# Side-chain swaps in an antibody against an Rv0623-like transcription factor

The antibody covered a mostly helical surface on an Rv0623-like transcription factor from Rhodobacterales. Two helical stretches and a short loop near the N-terminus formed the site, with methionines, leucines and prolines lying among charged side chains.

Target sequence: MVKDPRLVPMIEELEQAAMACAPEAREEVRKRLHSMIAQLRAEGHPVPQRLRDVDEMLTDASVEDRFDNMPL

Starting antibody Fv: VH: QVQLQESGPGLVKPSETLSLTCTVSGSSIDNNWWHWVRQPPGKGLEGLGVIYLLGTAKYNSALMSRVTISKDNSKSQVSLKMSSLTAADTAVYYCARDNLKGGMQVWGQGTTVTVSS VL: DIQMTQSPSSLSASLGDRVTISCSASQGIDKYLNWYQQKPDGTVKLLIYYASKLASGVPSRFSGSGSGTDYTLTISSLQPEDIATYYCQQEYSPAYTFGGGTKLEIK

Computed backbone of the complex, before any changes:
């Protein structure tokens, strides 16, 4: 549950970007995600689970792409 | 120190499209939220919209059909376009920076736009 | 969009007075309410965020309170430099709307 409603549009923006981005764009989305997390931590703001889930989504997609590109 | 500078045409004719630019110095625009706010003569502040980290924008519902906010990270610029101008769009237009702390902590000085024949 | 209603629309008070300005939201905004000061020259600055947190560099005579739909800004002892128009603004749901403003004058 996201307690700070100001974060919801940003979390949704990152979720949509992570789901829709081509493999070559994932690192840019991950950089923006990590920058937002760093800002939250610097302000003493809790990091919502939905942001952590985006990071896992990006990581899982990268792992799948490595395995999908392996020789048959 | 962060500085915001609005720039625009000053005078625009009815039915035309307004284009304003907010140039940001002393801060990355990537990690902040950016607002456009206007104030018609003798009236209060009116939020026009906000643009978030990756370019998603949310708009004042009364104006959303006519307003577009965009940004160019490489130029450190946030832009406002507003179509179908009328005299009611005459106002001072401000850009402002927001972030996770809360509230619009840094404001530009504003740029005056007059819509007149 | 959430409608924000400020009262009074204008206010005249003496130096040293305690001044209270009210702001009401059309729905609960869970303390996501900010207060801004606009000086007569048009410059705007943030005073209060999250209903009660003082922005950097703002004098301690300014304070904010409230919850749900009803919020207040208080100036504990009015100073000459407090001549301004004050705006509340909700930051609960975009578009982040402003109240109509309260013009404060010193008698």
């Amino acid at each position: 549950m996201v307690k700070d409603p100001r974060l919801v549009p940003m979390i949704e923006e990152l979720e949509q970007a992570a789901m829709a981005c081509a493999p070559e764009a994932r690192e840019e989305v991950r950089k923006r995600l990590h920058s937002m997390i760093a800002q939250l931590r610097a302000e003493g703001h809790p990091v919502p689970q939905r942001l952590r889930d985006v990071d896992e989504m990006l990581t899982d997609a990268s792992v799948e792409d490595r395995f999908d590109n392996m020789p048959l | 120190q962060v500085q915001l500078q609005e720039s625009g045409p000053g005078l625009v004719k009815p039915s035309e499209t307004l284009s304003l630019t907010c140039t940001v110095s002393g801060s990355s625009i990537d990690n902040n939220w950016w607002h456009w706010v206007r104030q018609p003569p003798g009236k209060g502040l009116e939020g026009l919209g906000v643009i978030y980290l990756l370019g998603t924008a949310k708009y004042n519902s009364a104006l959303m059909s006519r307003v577009t906010i965009s940004k160019d990270n490489s130029k450190s610029q946030v832009s406002l376009k507003m179509s179908s101008l009328t005299a009611a769009d005459t106002a001072v237009y401000y850009c402002a920076r927001d972030n996770l702390k809360g509230g619009m902590q840094v404001w530009g000085q504003g740029t005056t736009v007059t819509v007149s024949s | 969009d959430i409608q924000m209603t400020q009262s009074p629309s204008s206010l005249s008070a003496s130096l040293g007075d305690r001044v209270t300005i009210s702001c009401s939201a059309s729905q609960g905004i869970d303390k996501y309410l900010n207060w801004y000061q606009q000086k007569p020259d048009g410059t705007v600055k943030l005073l209060i965020y999250y209903a009660s947190k003082l922005a950097s560099g703002v004098p301690s005579r300014f304070s904010g309170s409230g919850s749900g739909t009803d919020y207040t800004l208080t100036i504990s002892s009015l100073q000459p430099e407090d001549i301004a128009t004050y705006y509340c603004q909700q930051e609960y749901s975009p578009a982040y709307t402003f109240g109509g403003g309260t013009k404060l004058e010193i008698k």

Each effect reported here rests on how a computer model judged the interface it predicted, so structures and outcomes alike were computed rather than measured. Numbering runs sequentially along each chain. Antibody residues carry a VH or VL label, and unlabelled residues belong to the target.

At the start, VH CDR-H1 lay by R32, S35 and Q39, while CDR-H2 covered the patch around M10 and E13. CDR-H3 reached L7 and L40, and VL met the stretch from D4 to R6. Each round tested a swap on the current lead, the best design up to that point.

## Round 1: VH G102R

VH G102, in CDR-H3, only grazed the target's R6. With arginine there, computed binding went down sharply, and the complex could not be modelled reliably. Glycine fits tight spaces and allows unusual backbone angles, and this loop may have needed either property.

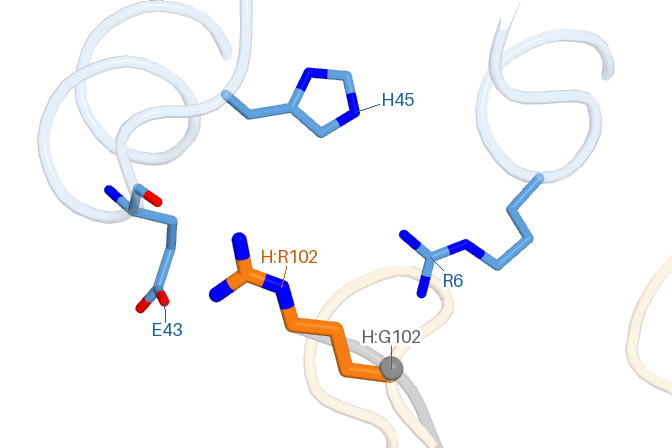
VH G102R laid onto the earlier pose near R6, E43 and H45, with the old side chain gray, the new one orange and target residues blue. These views use one predicted model apiece and draw its polar contacts as dashes; the text follows the consensus of the predictions, so the two can differ.

## Round 2: VL Y32R

In CDR-L1, VL Y32 hydrogen-bonded to D4 and rested against D4, P5 and R6. Arginine sent computed binding far down and left the antibody's placement uncertain. Although it could in principle pair with D4, it probably made a poor substitute for a flat ring against proline, and it risked repelling R6.

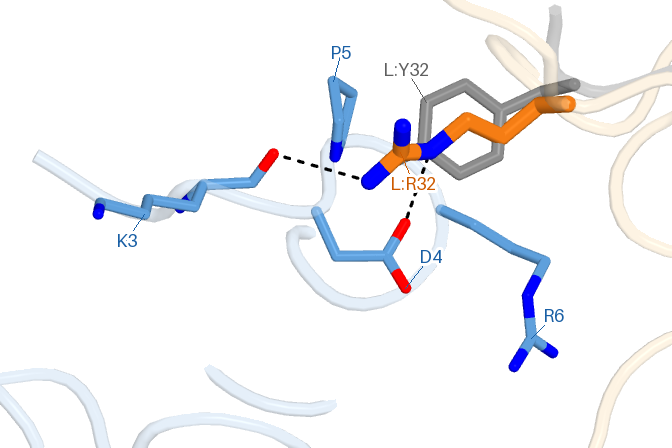
VL Y32R with target residues K3, D4, P5 and R6.

## Round 3: VH L53Y

VH L53, in CDR-H2, nestled against M10 and M36 and made a backbone hydrogen bond with E13. The swap to tyrosine left computed binding about level, and the starting design remained the current lead.

Tyrosine kept those contacts and added a hydrogen bond to Q39 and a backbone one with R32. However, VH K71 now lay near the like-charged R32, which may have offset the gains.

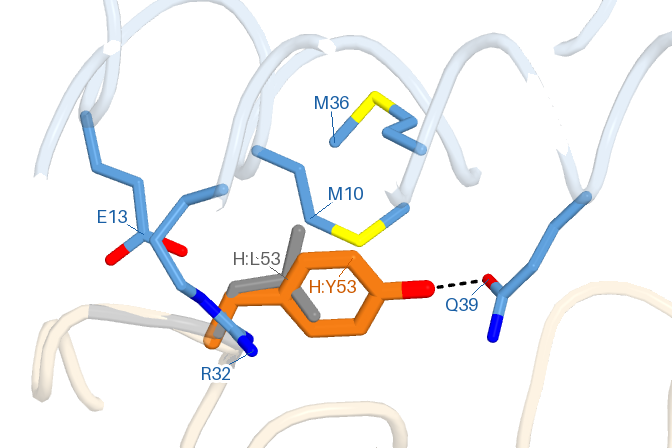
VH L53Y among M10, E13, R32, M36 and Q39.

## Round 4: VH L100G

From CDR-H3, VH L100 leaned on L7, Q39 and L40 and formed a backbone hydrogen bond with R6. Computed binding dropped steeply with glycine, and no dependable complex emerged. The leucine had bridged both helices, so removing it likely emptied a hydrophobic anchoring site.

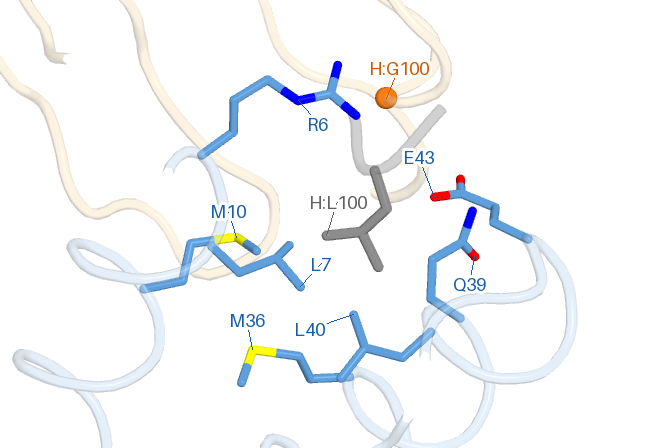
VH L100G with R6, L7, M10, M36, Q39, L40 and E43.

## Round 5: VH G102E

This swap put glutamate in place of VH G102, which brushed R6. Computed binding went down a long way, with no trustworthy arrangement to inspect. An acid might have complemented R6, but both charges had now fared badly, suggesting a problem of space or loop shape.

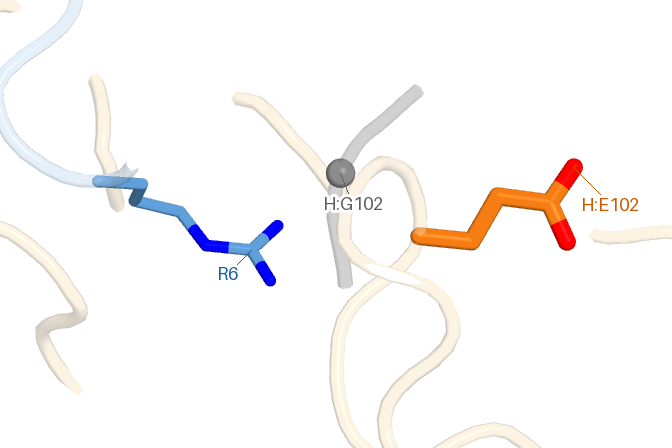
VH G102E beside the target's R6.

## Round 6: VH N99G

VH N99, in CDR-H3, made only glancing contact with R6 and Q39. When it became glycine, computed binding went up, and this variant became the current lead.

VH G99 still just skimmed R6, and VH G55 lost a backbone hydrogen bond with E13, so the contacts did not explain the gain. Possibly glycine let the loop settle more easily around neighbouring VH L100.

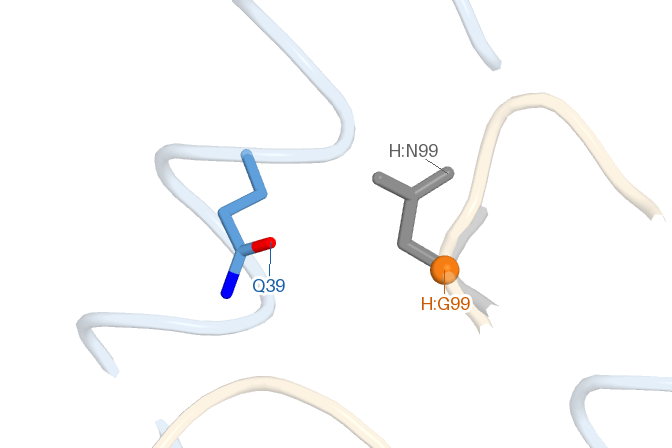
VH N99G near the target's Q39.

## Round 7: VH G102D

On the current lead, now carrying VH G99, aspartate replaced VH G102 at the fringe of R6. The result was a large fall in computed binding and an unresolved binding geometry. A shorter acid evidently suited the position no better than glutamate had.

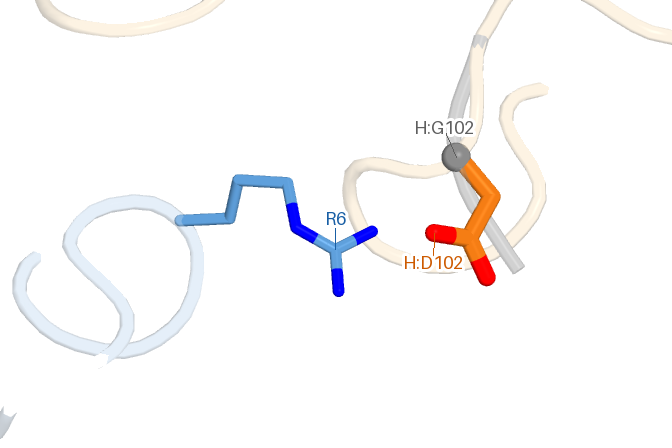
VH G102D laid onto the earlier pose next to R6.

## Round 8: VH L54R

VH L54, in CDR-H2, lay against E13, L14 and R32, with a backbone hydrogen bond to E13. Arginine drove computed binding far down, and the prediction offered no firm placement. Despite the nearby acid, this spot probably called for a compact nonpolar group against L14.

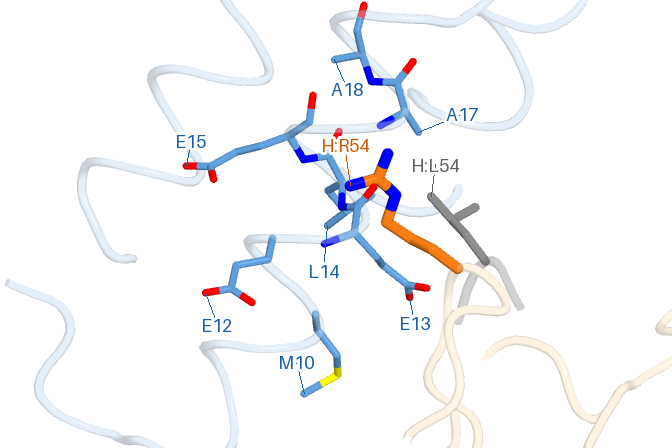
VH L54R laid onto the earlier pose, with M10, E12, E13, L14, E15, A17 and A18.

## Round 9: VH K58Y

VH K58, in CDR-H2, had no consistent contact with the target. With tyrosine, computed binding went up, and the swap joined VH N99G in the current lead.

The new ring settled against P9. Elsewhere, VH N31 gained contact with M36 and VH W33 with L7, while VH L53 took over from VH L54 against R32. Aromatic faces pair well with proline rings, so the swap likely turned an idle position into useful contact surface.

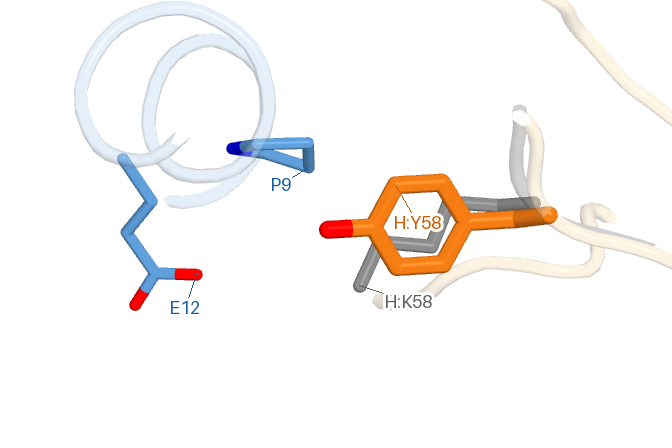
VH K58Y with the target's P9 and E12.

## Round 10: VH L54G

In the current lead, VH L54 touched E13 and L14 and kept its backbone hydrogen bond with E13. Trimming it to glycine brought computed binding down heavily, and the model of the complex became unreliable. Together with the arginine result, this suggested that leucine's nonpolar bulk mattered, since glycine could still have offered the backbone bond.

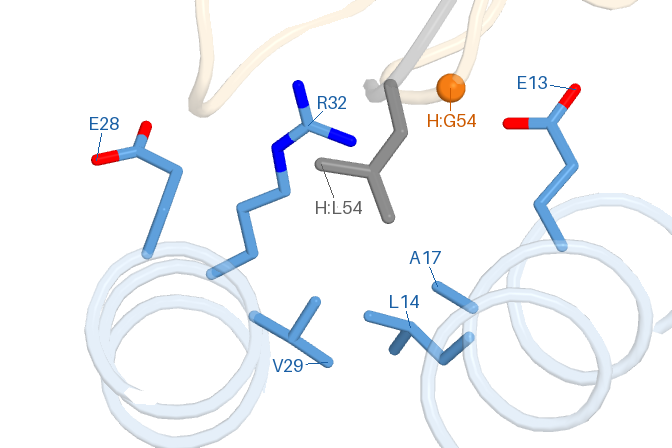
VH L54G with E13, L14, A17, E28, V29 and R32.

## Round 11: VH G102T

Threonine was tried at VH G102, whose contact with R6 was marginal. Down went computed binding, by a wide margin, with no credible complex predicted. Even a small, neutral side chain was poorly tolerated, strengthening the inference that the loop needed glycine's size or flexibility.

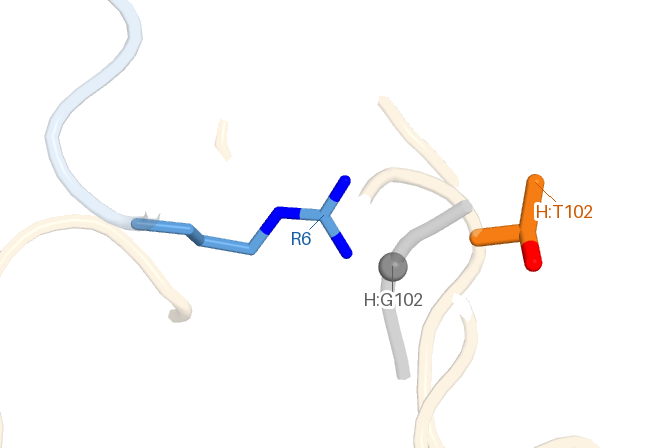
VH G102T alongside R6.

## Round 12: VL Y96F

VL Y96, in CDR-L3, lightly brushed R6 and P9. Computed binding held steady with phenylalanine, and the current lead was retained. The new ring made no lasting target contact, so the tyrosine hydroxyl had apparently contributed little.

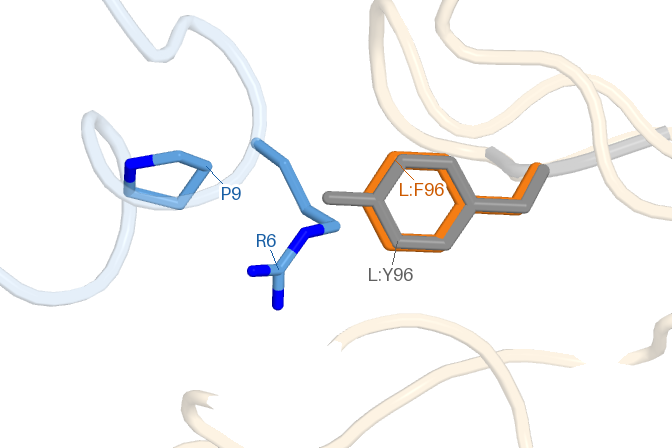
VL Y96F near R6 and P9.

## Round 13: VL Y96W

Next, tryptophan replaced VL Y96 at the edge of R6 and P9. Computed binding hardly moved, and the swap was not carried forward. The larger ring reached P9, but VL P94 lost its own contact with that residue, so one contact seemed simply to replace another.

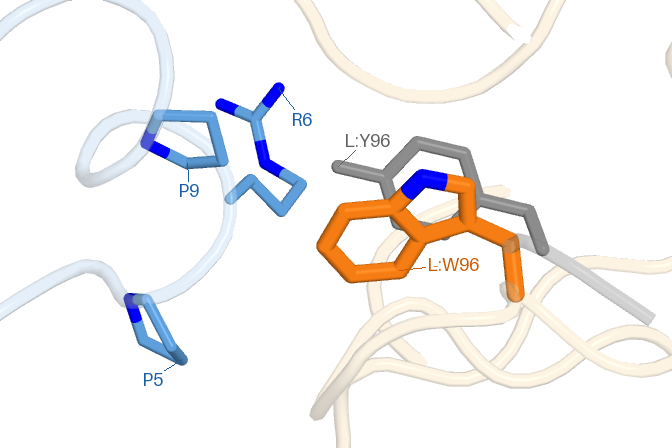
VL Y96W with P5, R6 and P9.

## Round 14: VH L53F

VH L53 now sat against M10, R32 and M36, with its backbone hydrogen bond to E13. Phenylalanine took computed binding down substantially.

The ring kept its contacts with M10, M36 and E13 but ceded R32 to VH L54. VH N31 traded contact with M36 for a backbone hydrogen bond with Q39, and both VH W33 and VH L100 came away from L7. The ring may have shifted the fit without the compensation of tyrosine's bond to Q39, although tyrosine had been tested on an earlier lead.

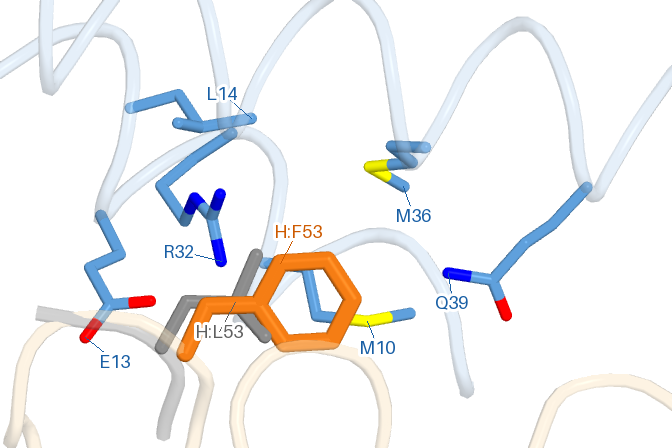
VH L53F among M10, E13, L14, R32, M36 and Q39.

## Round 15: VL Y96E

Glutamate took the place of VL Y96 and its faint contacts with R6 and P9. There was no real change in computed binding, so the current lead stood. VL E96 found no stable partner, though VL E91 gained a salt bridge with R6. With such different side chains performing alike, position 96 of VL appeared peripheral.

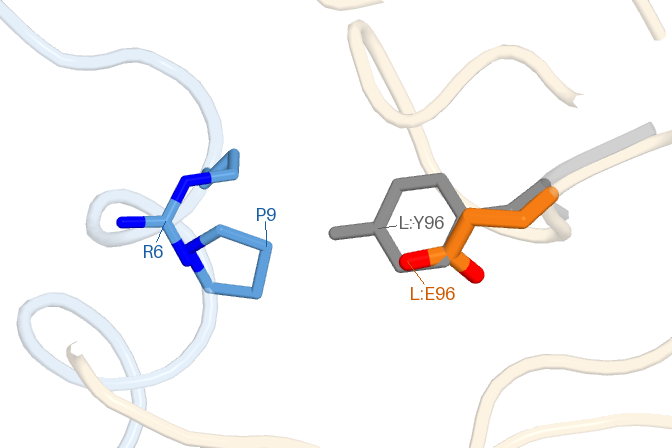
VL Y96E near R6 and P9.

## Round 16: VL E91W

VL E91, in CDR-L3, rested against R6. With tryptophan in its place, computed binding went down markedly.

The large ring spread over D4, P5 and R6, while VH W33 and VH Y52 gained contacts with R6. Across the site, VH N31 lost its hydrogen bond to R32 and its contact with M36, and R32 passed from VH L53 to VH L54. The added bulk probably shifted the antibody at the expense of the second helix, and losing an acid beside R6 may also have hurt.

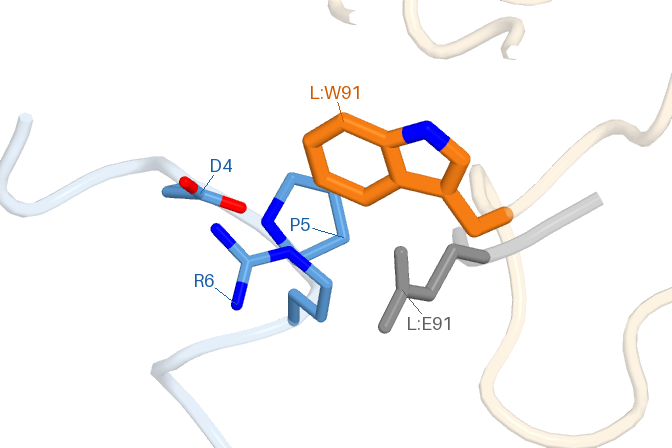
VL E91W with D4, P5 and R6.

## The resulting design

The best design overall carried VH N99G and VH K58Y. Its computed binding was far above that of the start, and its interface was predicted with confidence. In the final model, VH G99 made a backbone hydrogen bond with R6, and the bond between VH G55 and E13 was present again.

Final antibody Fv: VH: QVQLQESGPGLVKPSETLSLTCTVSGSSIDNNWWHWVRQPPGKGLEGLGVIYLLGTAYYNSALMSRVTISKDNSKSQVSLKMSSLTAADTAVYYCARDGLKGGMQVWGQGTTVTVSS VL: DIQMTQSPSSLSASLGDRVTISCSASQGIDKYLNWYQQKPDGTVKLLIYYASKLASGVPSRFSGSGSGTDYTLTISSLQPEDIATYYCQQEYSPAYTFGGGTKLEIK

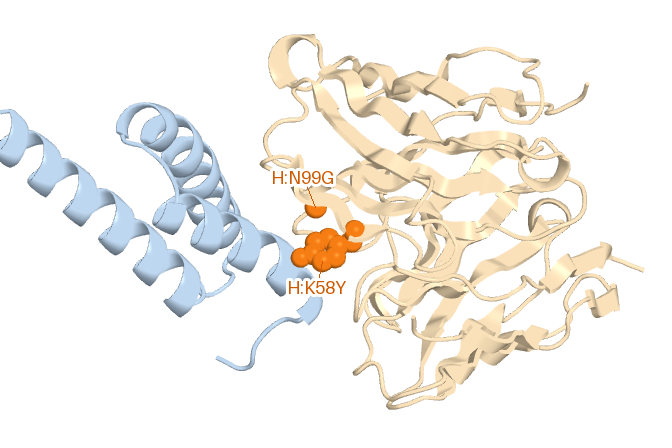
The whole final complex, with the target pale blue, the antibody pale orange and side chains that differ from the start as orange spheres.

## What this target wants from a binder

The predictions favor a hydrophobic centre built on leucines: VH L100 against L7, M36 and L40, VH L54 against L14, and VH L53 against M10 and M36. Tyrosine was tolerated at VH 53 but brought no gain.

They also favor aromatic rings over the target's prolines, with VL Y32 at P5, where it also hydrogen-bonded to D4, and VH Y58 at P9. Glycine was preferred at VH 99 and VH 102. Polar contacts completed the modelled site, with CDR-H2 hydrogen-bonding to E13, VH D30 pairing with R32 and VL E91 lying beside R6.

The computed results argue against adding a side chain at VH 102, stripping VH L54 or VH L100, or putting arginine at VH 54 or VL 32 just because an acid is near. Phenylalanine at VH 53 and tryptophan at VL 91 were also disfavored, while VL 96 accepted varied side chains without benefit. New contacts were best sought at an idle position, where they did not cost the existing fit across both helices.